# Binder design against a Thermoprotei dehydrogenase domain

The target is a D-isomer specific 2-hydroxyacid dehydrogenase catalytic domain-containing protein from Thermoprotei, possibly one domain of it.

Target sequence: MIRVLITDKVHQSLIEVLEKNGFRVDYKPGIEASKLMKIIGEYDAIVVRSRTKVTREIIEAAKKLKLIARAGIGLDNIDLVAAR

Starting minibinder: GVEYEIVEEEEVVYVEGEDEEYIEPSPSIRRLARVLRQYAKSHPPGWDPDDPPLPPGEEFILNIFELERTKKGKLKITRIRITIRRLPSEEDQ

This is the structural model for those sequences.
């Protein structure tokens, strides 16, 4: 079962759609970076908006992590590769 | 009514260093990416209920990064980007 962590506030409909498609969702909007570091290893995917920074340090600690989704508005152009 | 258009739907692969082995993402990860892309297309005005409405001409951008590691530990990233723009309407003009 794919475990998805959502760390920023989102519409409840996203959670419902993901769960209906067989994904387990843990919804933790506002989680602090230090706590995120401690739990991210349990997840296959993370969904973020602009607040959560998914750094190279987090990616390296999260050996199981296989998908990062970032939703932004306007000129929010995040390149996680460049965050190395 | 507010209308949106898909401006761009792009997939780009980045691999650190020379990659001697390609590992396909699992079917479940590919399916998750597909569900997220479809959700973005059907719910484009941002994913936070407290966000202000997207102004005409502004863009909502979904970046999906699929991450795989090679046997040598190098990181392969497939970036899928969907850009959706709010169209101007007669009511906005």
């Amino acid at each position: 079962m794919i475990r998805v962590l959502i760390t920023d506030k989102v519409h409840q409909s996203l959670i419902e759609v993901l769960e209906k498609n067989g994904f387990r969702v843990d919804y933790k909007p506002g989680i602090e970076a230090s706590k995120l570091m401690k739990i991210i290893g349990e997840y296959d995917a993370i969904v973020v908006r602009s607040r959560t920074k998914v750094t190279r340090e987090i990616i390296e600690a999260a050996k199981k992590l296989k998908l990062i989704a970032r939703a932004g508005i306007g000129l929010d152009n995040i390149d996680l590769v460049a965050a190395r | 009514g507010v209308e949106y258009e898909i401006v761009e739907e792009e997939e780009v692969v980045y691999v650190e260093g020379e990659d001697e082995e390609y590992i396909e993402p699992s079917p479940s990860i590919r399916r998750l990416a597909r569900v997220l892309r479809q959700y973005a297309k059907s719910h484009p005005p941002g994913w936070d209920p407290d966000d202000p409405p997207l102004p005409p001409g502004e863009e909502f951008i979904l970046n999906i990064f699929e991450l795989e590691r090679t046997k040598k530990g190098k990181l392969k990233i497939t970036r899928i980007r969907i850009t959706i723009r709010r169209l101007p309407s007669e009511e906005d003009q």

Every structure and binding effect here is computed, not measured.

## The helix and the strands

I'd call the first step, L36F+L67K, a predicted loser for binding. On the binder's helix, F36 settles against target L14, V47 and A69, which leucine only grazes. On its second strand, K67 keeps the backbone hydrogen bond to target K66 but stops packing against K66 and I68. A charge may suit that greasy spot poorly, though either substitution could be responsible. The starting design remains the reference, the best so far.

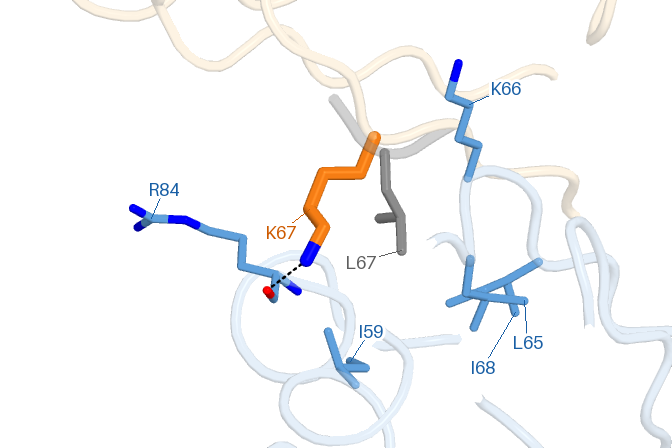
Binder L67K beside target K66 and I68, with the old side chain gray, the new one orange and target residues blue. Each close-up shows one of several predicted models, with close polar atoms joined by dashes; a bond that most other predictions lack is treated as absent in the text.

Given Y14Q+E66L, the variant is expected to surpass the reference. Binder Q14 gives up tyrosine's contact with target V81 and only brushes A82 and A83. Binder L66 rests against target L67, which glutamate hardly reaches. Replacing an acid with a hydrophobic side chain beside a leucine plausibly helps, but the pair shares the credit. Both carry forward into the new reference.

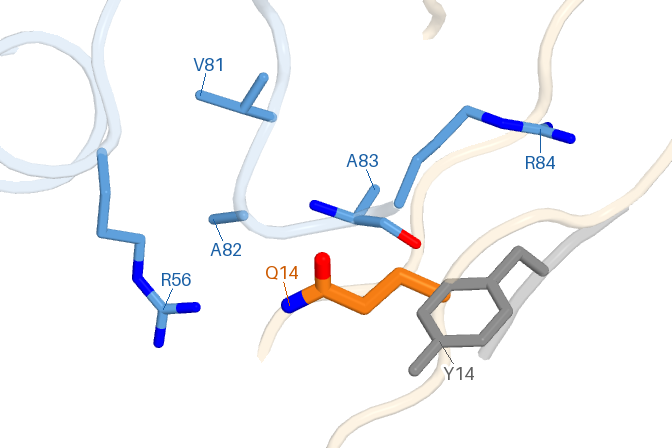
Binder Y14Q with target V81, A82, A83 and R84.

## The loop and the helix

Summed up in a word, the prediction for A33K+P45M is worse. Binder position 33 stays at the fringe of target L67, while M45 gains contact with target I73. Nearby, the backbone bond to target H11 shifts from binder W47 to G46, and binder D48 leaves target K9. The loop's rearrangement may cost more than methionine adds.

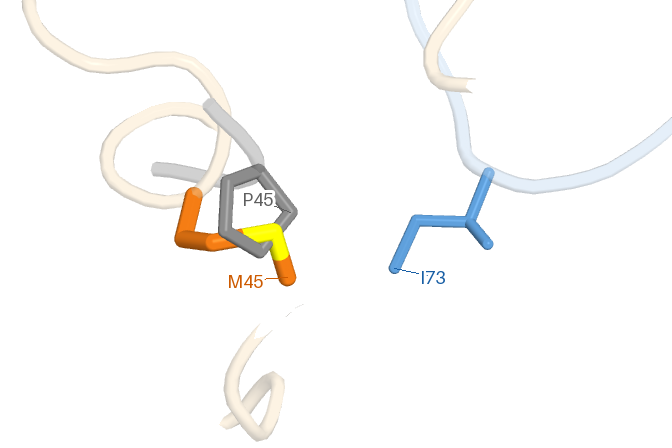
Binder P45M with target I73.

The S28L+D51S variant is predicted to bind about as well as the reference, and is not kept. Binder L28 lies against target I2, as serine does. Binder S51 loses aspartate's salt bridge to target R49 and its contact with I73, which suggests that these exposed interactions are dispensable.

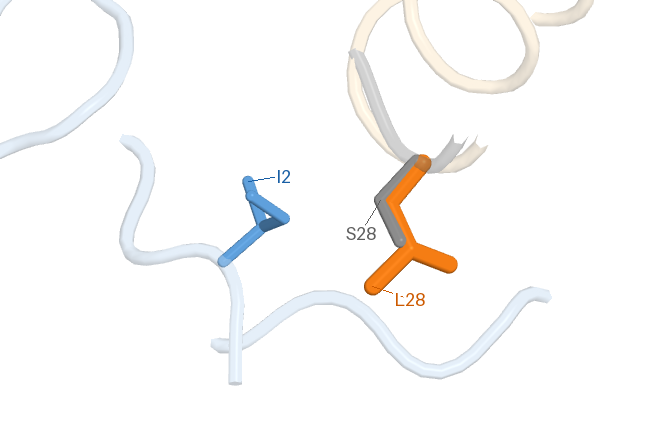
Binder S28L with target I2.

For Y39V+I61Y, the predicted binding call is unchanged, so the reference stands. Binder V39 still touches target L14 and V17 but, lacking a hydroxyl, loses the hydrogen bonds to S13 and the L14 backbone. Binder Y61 keeps its backbone bond to target G72 and adds packing against G74 and L75. The gain and loss may cancel.

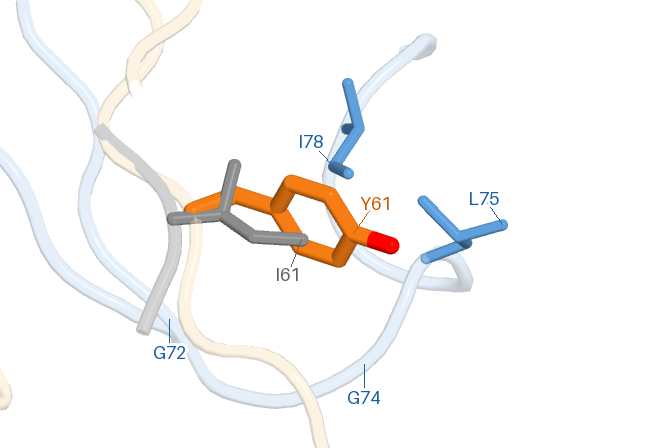
Binder I61Y with target G72, G74 and L75.

On L32G+W47R, the computed verdict is detrimental. Binder L32 fills a hydrophobic patch of target V4, F23 and L67, which glycine can scarcely reach. Binder R47 abandons tryptophan's contacts with target H11, L14, V47 and A71 for I73 and a backbone bond to R49. Both substitutions strip away nonpolar packing, a likely cause of the loss.

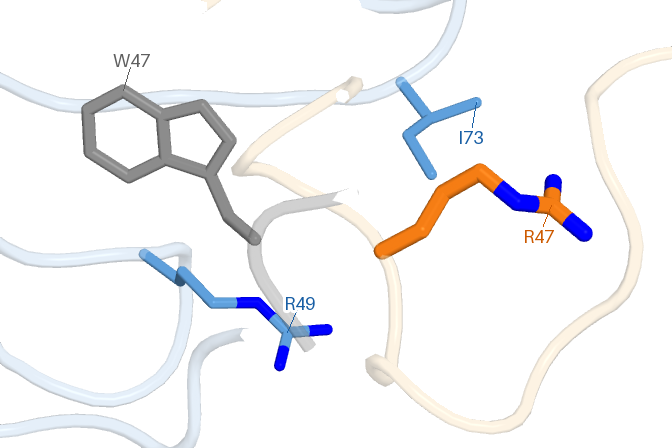
Binder W47R with target R49 and I73, the old binder laid onto the new pose.

## The paired strand and its neighbours

I'd call L36I+I61N a loser for predicted binding. Binder I36 trades several glancing contacts for a firmer one with target A69. Binder N61 keeps the bond to target G72 and adds one to the G74 backbone, while binder D51 leaves target I73. These small shifts do not clearly explain the drop.

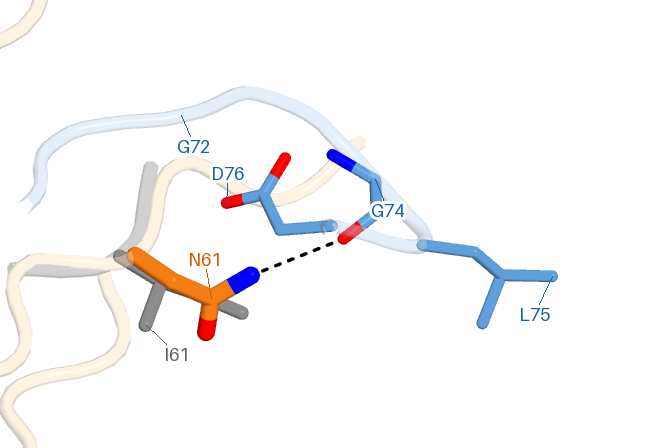
Binder I61N with target G72, G74, L75 and D76.

Given F60W+L62Y, the variant is expected to roughly equal the reference, and is set aside. Binder W60 adds target R49 to the contacts with A71, G72 and I73, and Y62 sits more firmly on A71. However, binder W47 loses target L14 and its backbone bond to H11, so the larger rings may simply redistribute the packing.

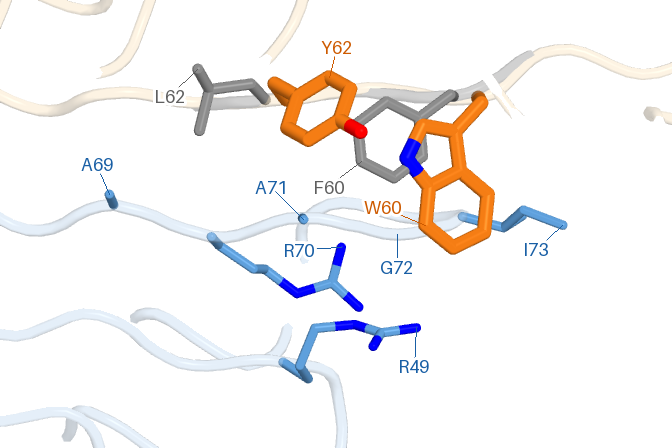
Binder F60W+L62Y with target R49, A71, G72 and I73.

If I had to sum up the prediction for L32H+L67Y, it would be far worse. Binder H32 retains leucine's partners and adds target L18, but brings a polar ring into a hydrophobic patch. Binder Y67 keeps target K66 and I68 yet loses L65, and binder F65 comes off target I68. Poorer shape and polarity matches may matter more than the contacts retained.

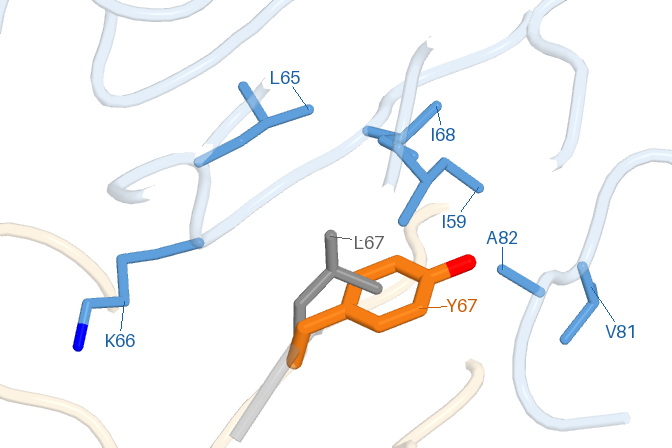
Binder L67Y with target L65, K66 and I68.

The R31E+E59R variant binds less well, by prediction. Binder position 31 still leans on target F23, and position 59 keeps its backbone bond to target G74. Binder D51 slips off target I73, but the contacts offer little explanation for how these two charge reversals fare.

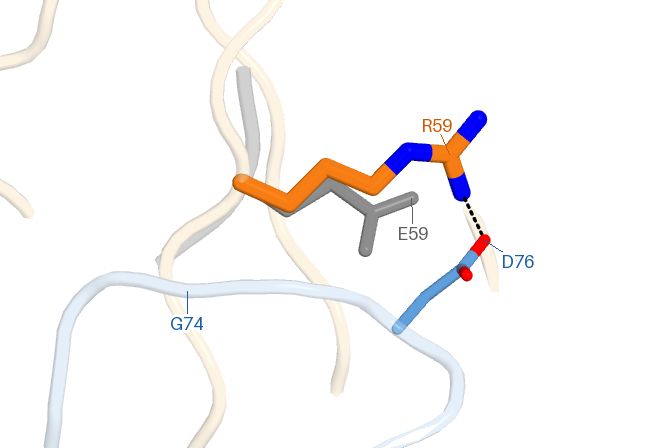
Binder E59R with target G74 and D76.

## The helix, loop and outer edge

For L36Y+D48F, the predicted binding call is weakened. Binder Y36 presses on target L14 and A69, and F48 moves from target K9 to R49 and A71. Meanwhile binder W47 loses target V47, and binder D51 and L54 lose I73, so the rings may displace existing packing. Every replacement of binder L36 so far falls short, though always with a partner substitution.

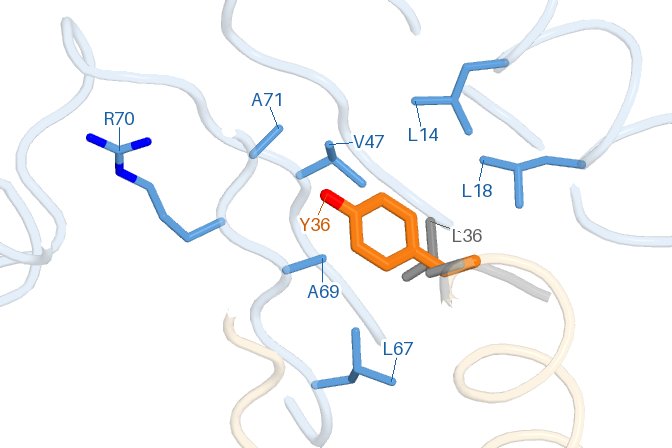
Binder L36Y with target L14, V47, L67 and A69.

The modelled verdict on H43T+I77F is detrimental. Binder T43 loses histidine's faint contact with target S13, and position 77 has no lasting target contact before or after. The interface contacts leave this result unexplained.

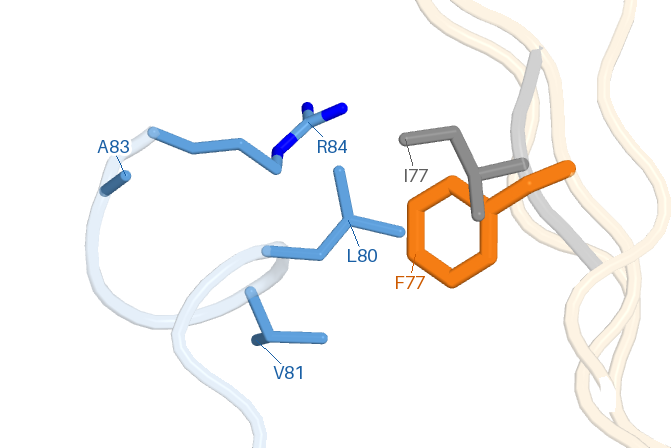
Binder I77F near target L80, V81, A83 and R84.

I'd call R31A+P45E a predicted winner for binding. Binder A31 only grazes target F23, where arginine packs, and E45 loses proline's slight touch on target I73. Contacts do not account for the gain. Alanine may steady the helix, or the more negative charge may suit the target's basic residues, but neither substitution is isolated. Both carry forward into the new reference.

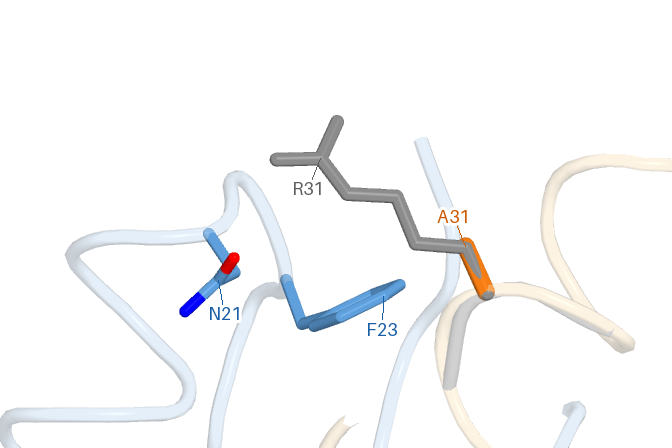
Binder R31A with target N21 and F23.

## The paired strand and the loop

Given N63D+F65Y, the variant is expected to match the reference, which stays in place. The backbone bonds from binder 63 to target R70 and from binder 65 to target I68 both survive. Y65 still packs against I68 but loses target D79 and L80, so keeping the ring and the strand pairing may be enough.

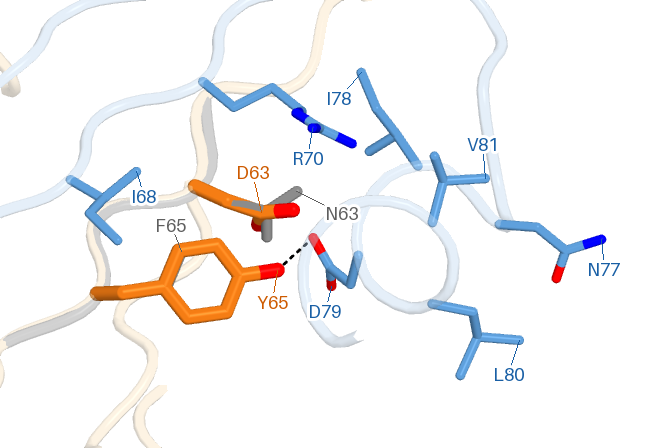
Binder N63D+F65Y with target I68, R70, D79 and L80.

In a word, Q14R+W47F is predicted to be worse. Binder Q14 hydrogen-bonds to target R84 in the reference, whereas arginine, sharing that residue's charge, finds no stable partner. Binder F47 keeps target L14, V47 and A71, but its backbone bond switches from H11 to R49. Binder D51 also loses its salt bridge to R49.

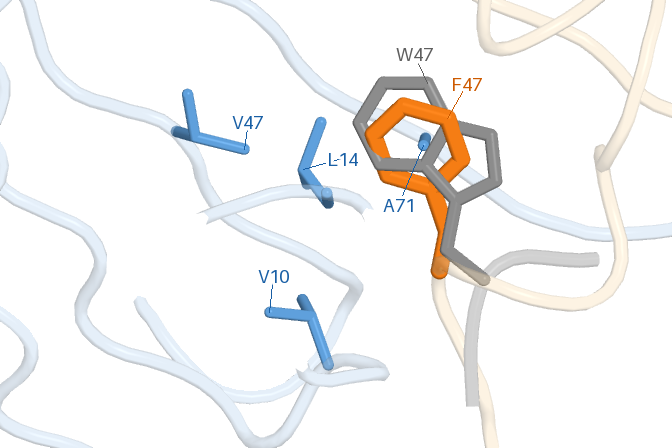
Binder W47F with target V10, L14, V47 and A71.

The W47F+N63D variant is predicted to bind more weakly than the reference. Binder D63 adds a salt bridge to target R70, while F47 loses target V47 and again switches its backbone bond from H11 to R49. Since N63D is tolerated alongside F65Y, suspicion falls on W47F. The larger indole probably seats the loop better.

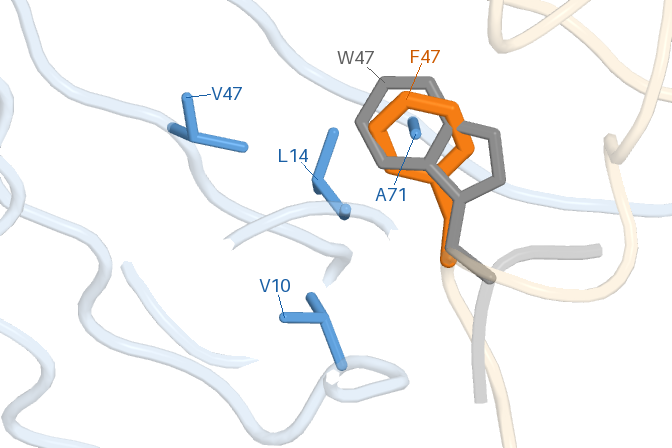
Binder W47F with target V10, L14, V47 and A71.

For L67Q+R79L, the predicted binding call is greatly weakened. Binder Q67 gains a hydrogen bond to the target L65 backbone but loses packing against L65 and I68. Binder L79 cannot keep arginine's salt bridge to target D79. Binder E16 also loses target R56, and binder R69 loses the backbones of target I59 and A62. A new salt bridge from binder E68 to target K66 apparently cannot compensate.

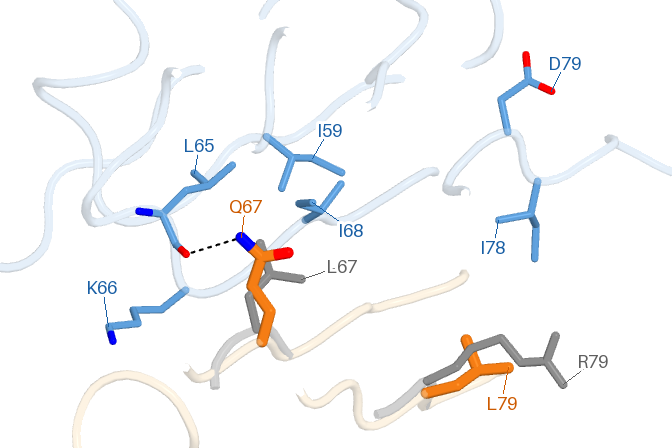
Binder L67Q+R79L with target L65, K66, I68 and D79.

On A33V+F65E, the predicted verdict is detrimental. Binder V33 remains marginal to target L67. Binder E65 keeps its backbone bond but swaps the ring's packing against target I68, D79 and L80 for a contact with V81. It also puts an acid close to target D79, so repulsion and lost packing are the likelier causes.

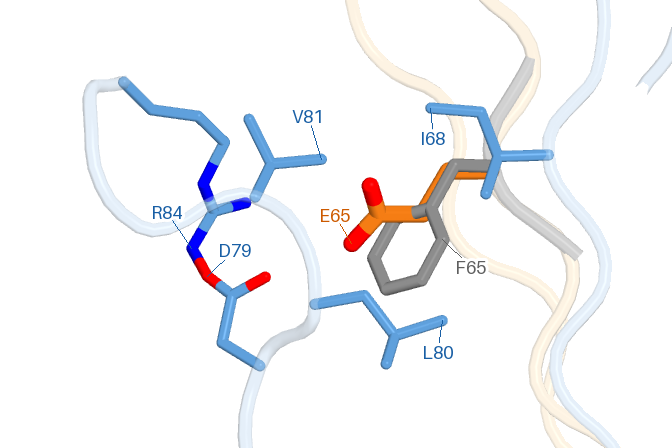
Binder F65E with target I68, D79, L80 and V81.

I'd call D51P+L66Y neutral for predicted binding, and it is not kept. Binder Y66 covers target L67 as leucine does. Binder P51 drops the salt bridge to target R49, and binder D50 loses its own to K9, again suggesting that the loop can spare some charge pairs.

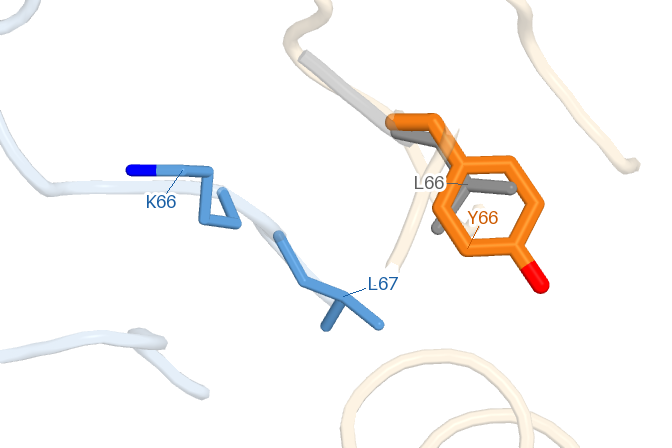
Binder L66Y with target K66 and L67.

## The interface as a whole

The best design carries Y14Q+E66L+R31A+P45E. It is predicted to bind better than the start, with a confidently modelled interface.

Final sequence: GVEYEIVEEEEVVQVEGEDEEYIEPSPSIRALARVLRQYAKSHPEGWDPDDPPLPPGEEFILNIFLLERTKKGKLKITRIRITIRRLPSEEDQ

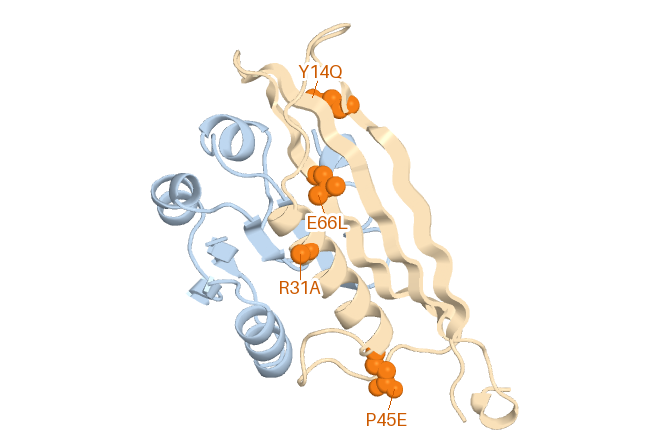
The whole final complex, with the target pale blue, the binder pale orange and side chains that differ from the start as orange spheres.

The predictions favor a binder strand whose residues 59, 61, 63, 65 and 67 pair with the backbone of target G74, G72, R70, I68 and K66. Along it, they favor leucine at binder 67, an aromatic ring at 65, and leucine or tyrosine at 66 against target L67. On the helix, they favor L32 against target V4, F23 and L67, with L36 left alone and alanine acceptable at 31. In the loop, they favor W47 against target L14, V47 and A71.

At the rim, the favored design pairs binder Q14 with target R84, binder E16 with target R56, and binder R79 with target D79, while binder 28 and 51 appear tolerant. The predictions argue against polar or bulkier replacements for binder L32 and L67, an acid at 65, and phenylalanine or arginine at 47. Because every step pairs two substitutions, these preferences remain inferences, but added contacts repeatedly bring no predicted gain when existing packing is lost.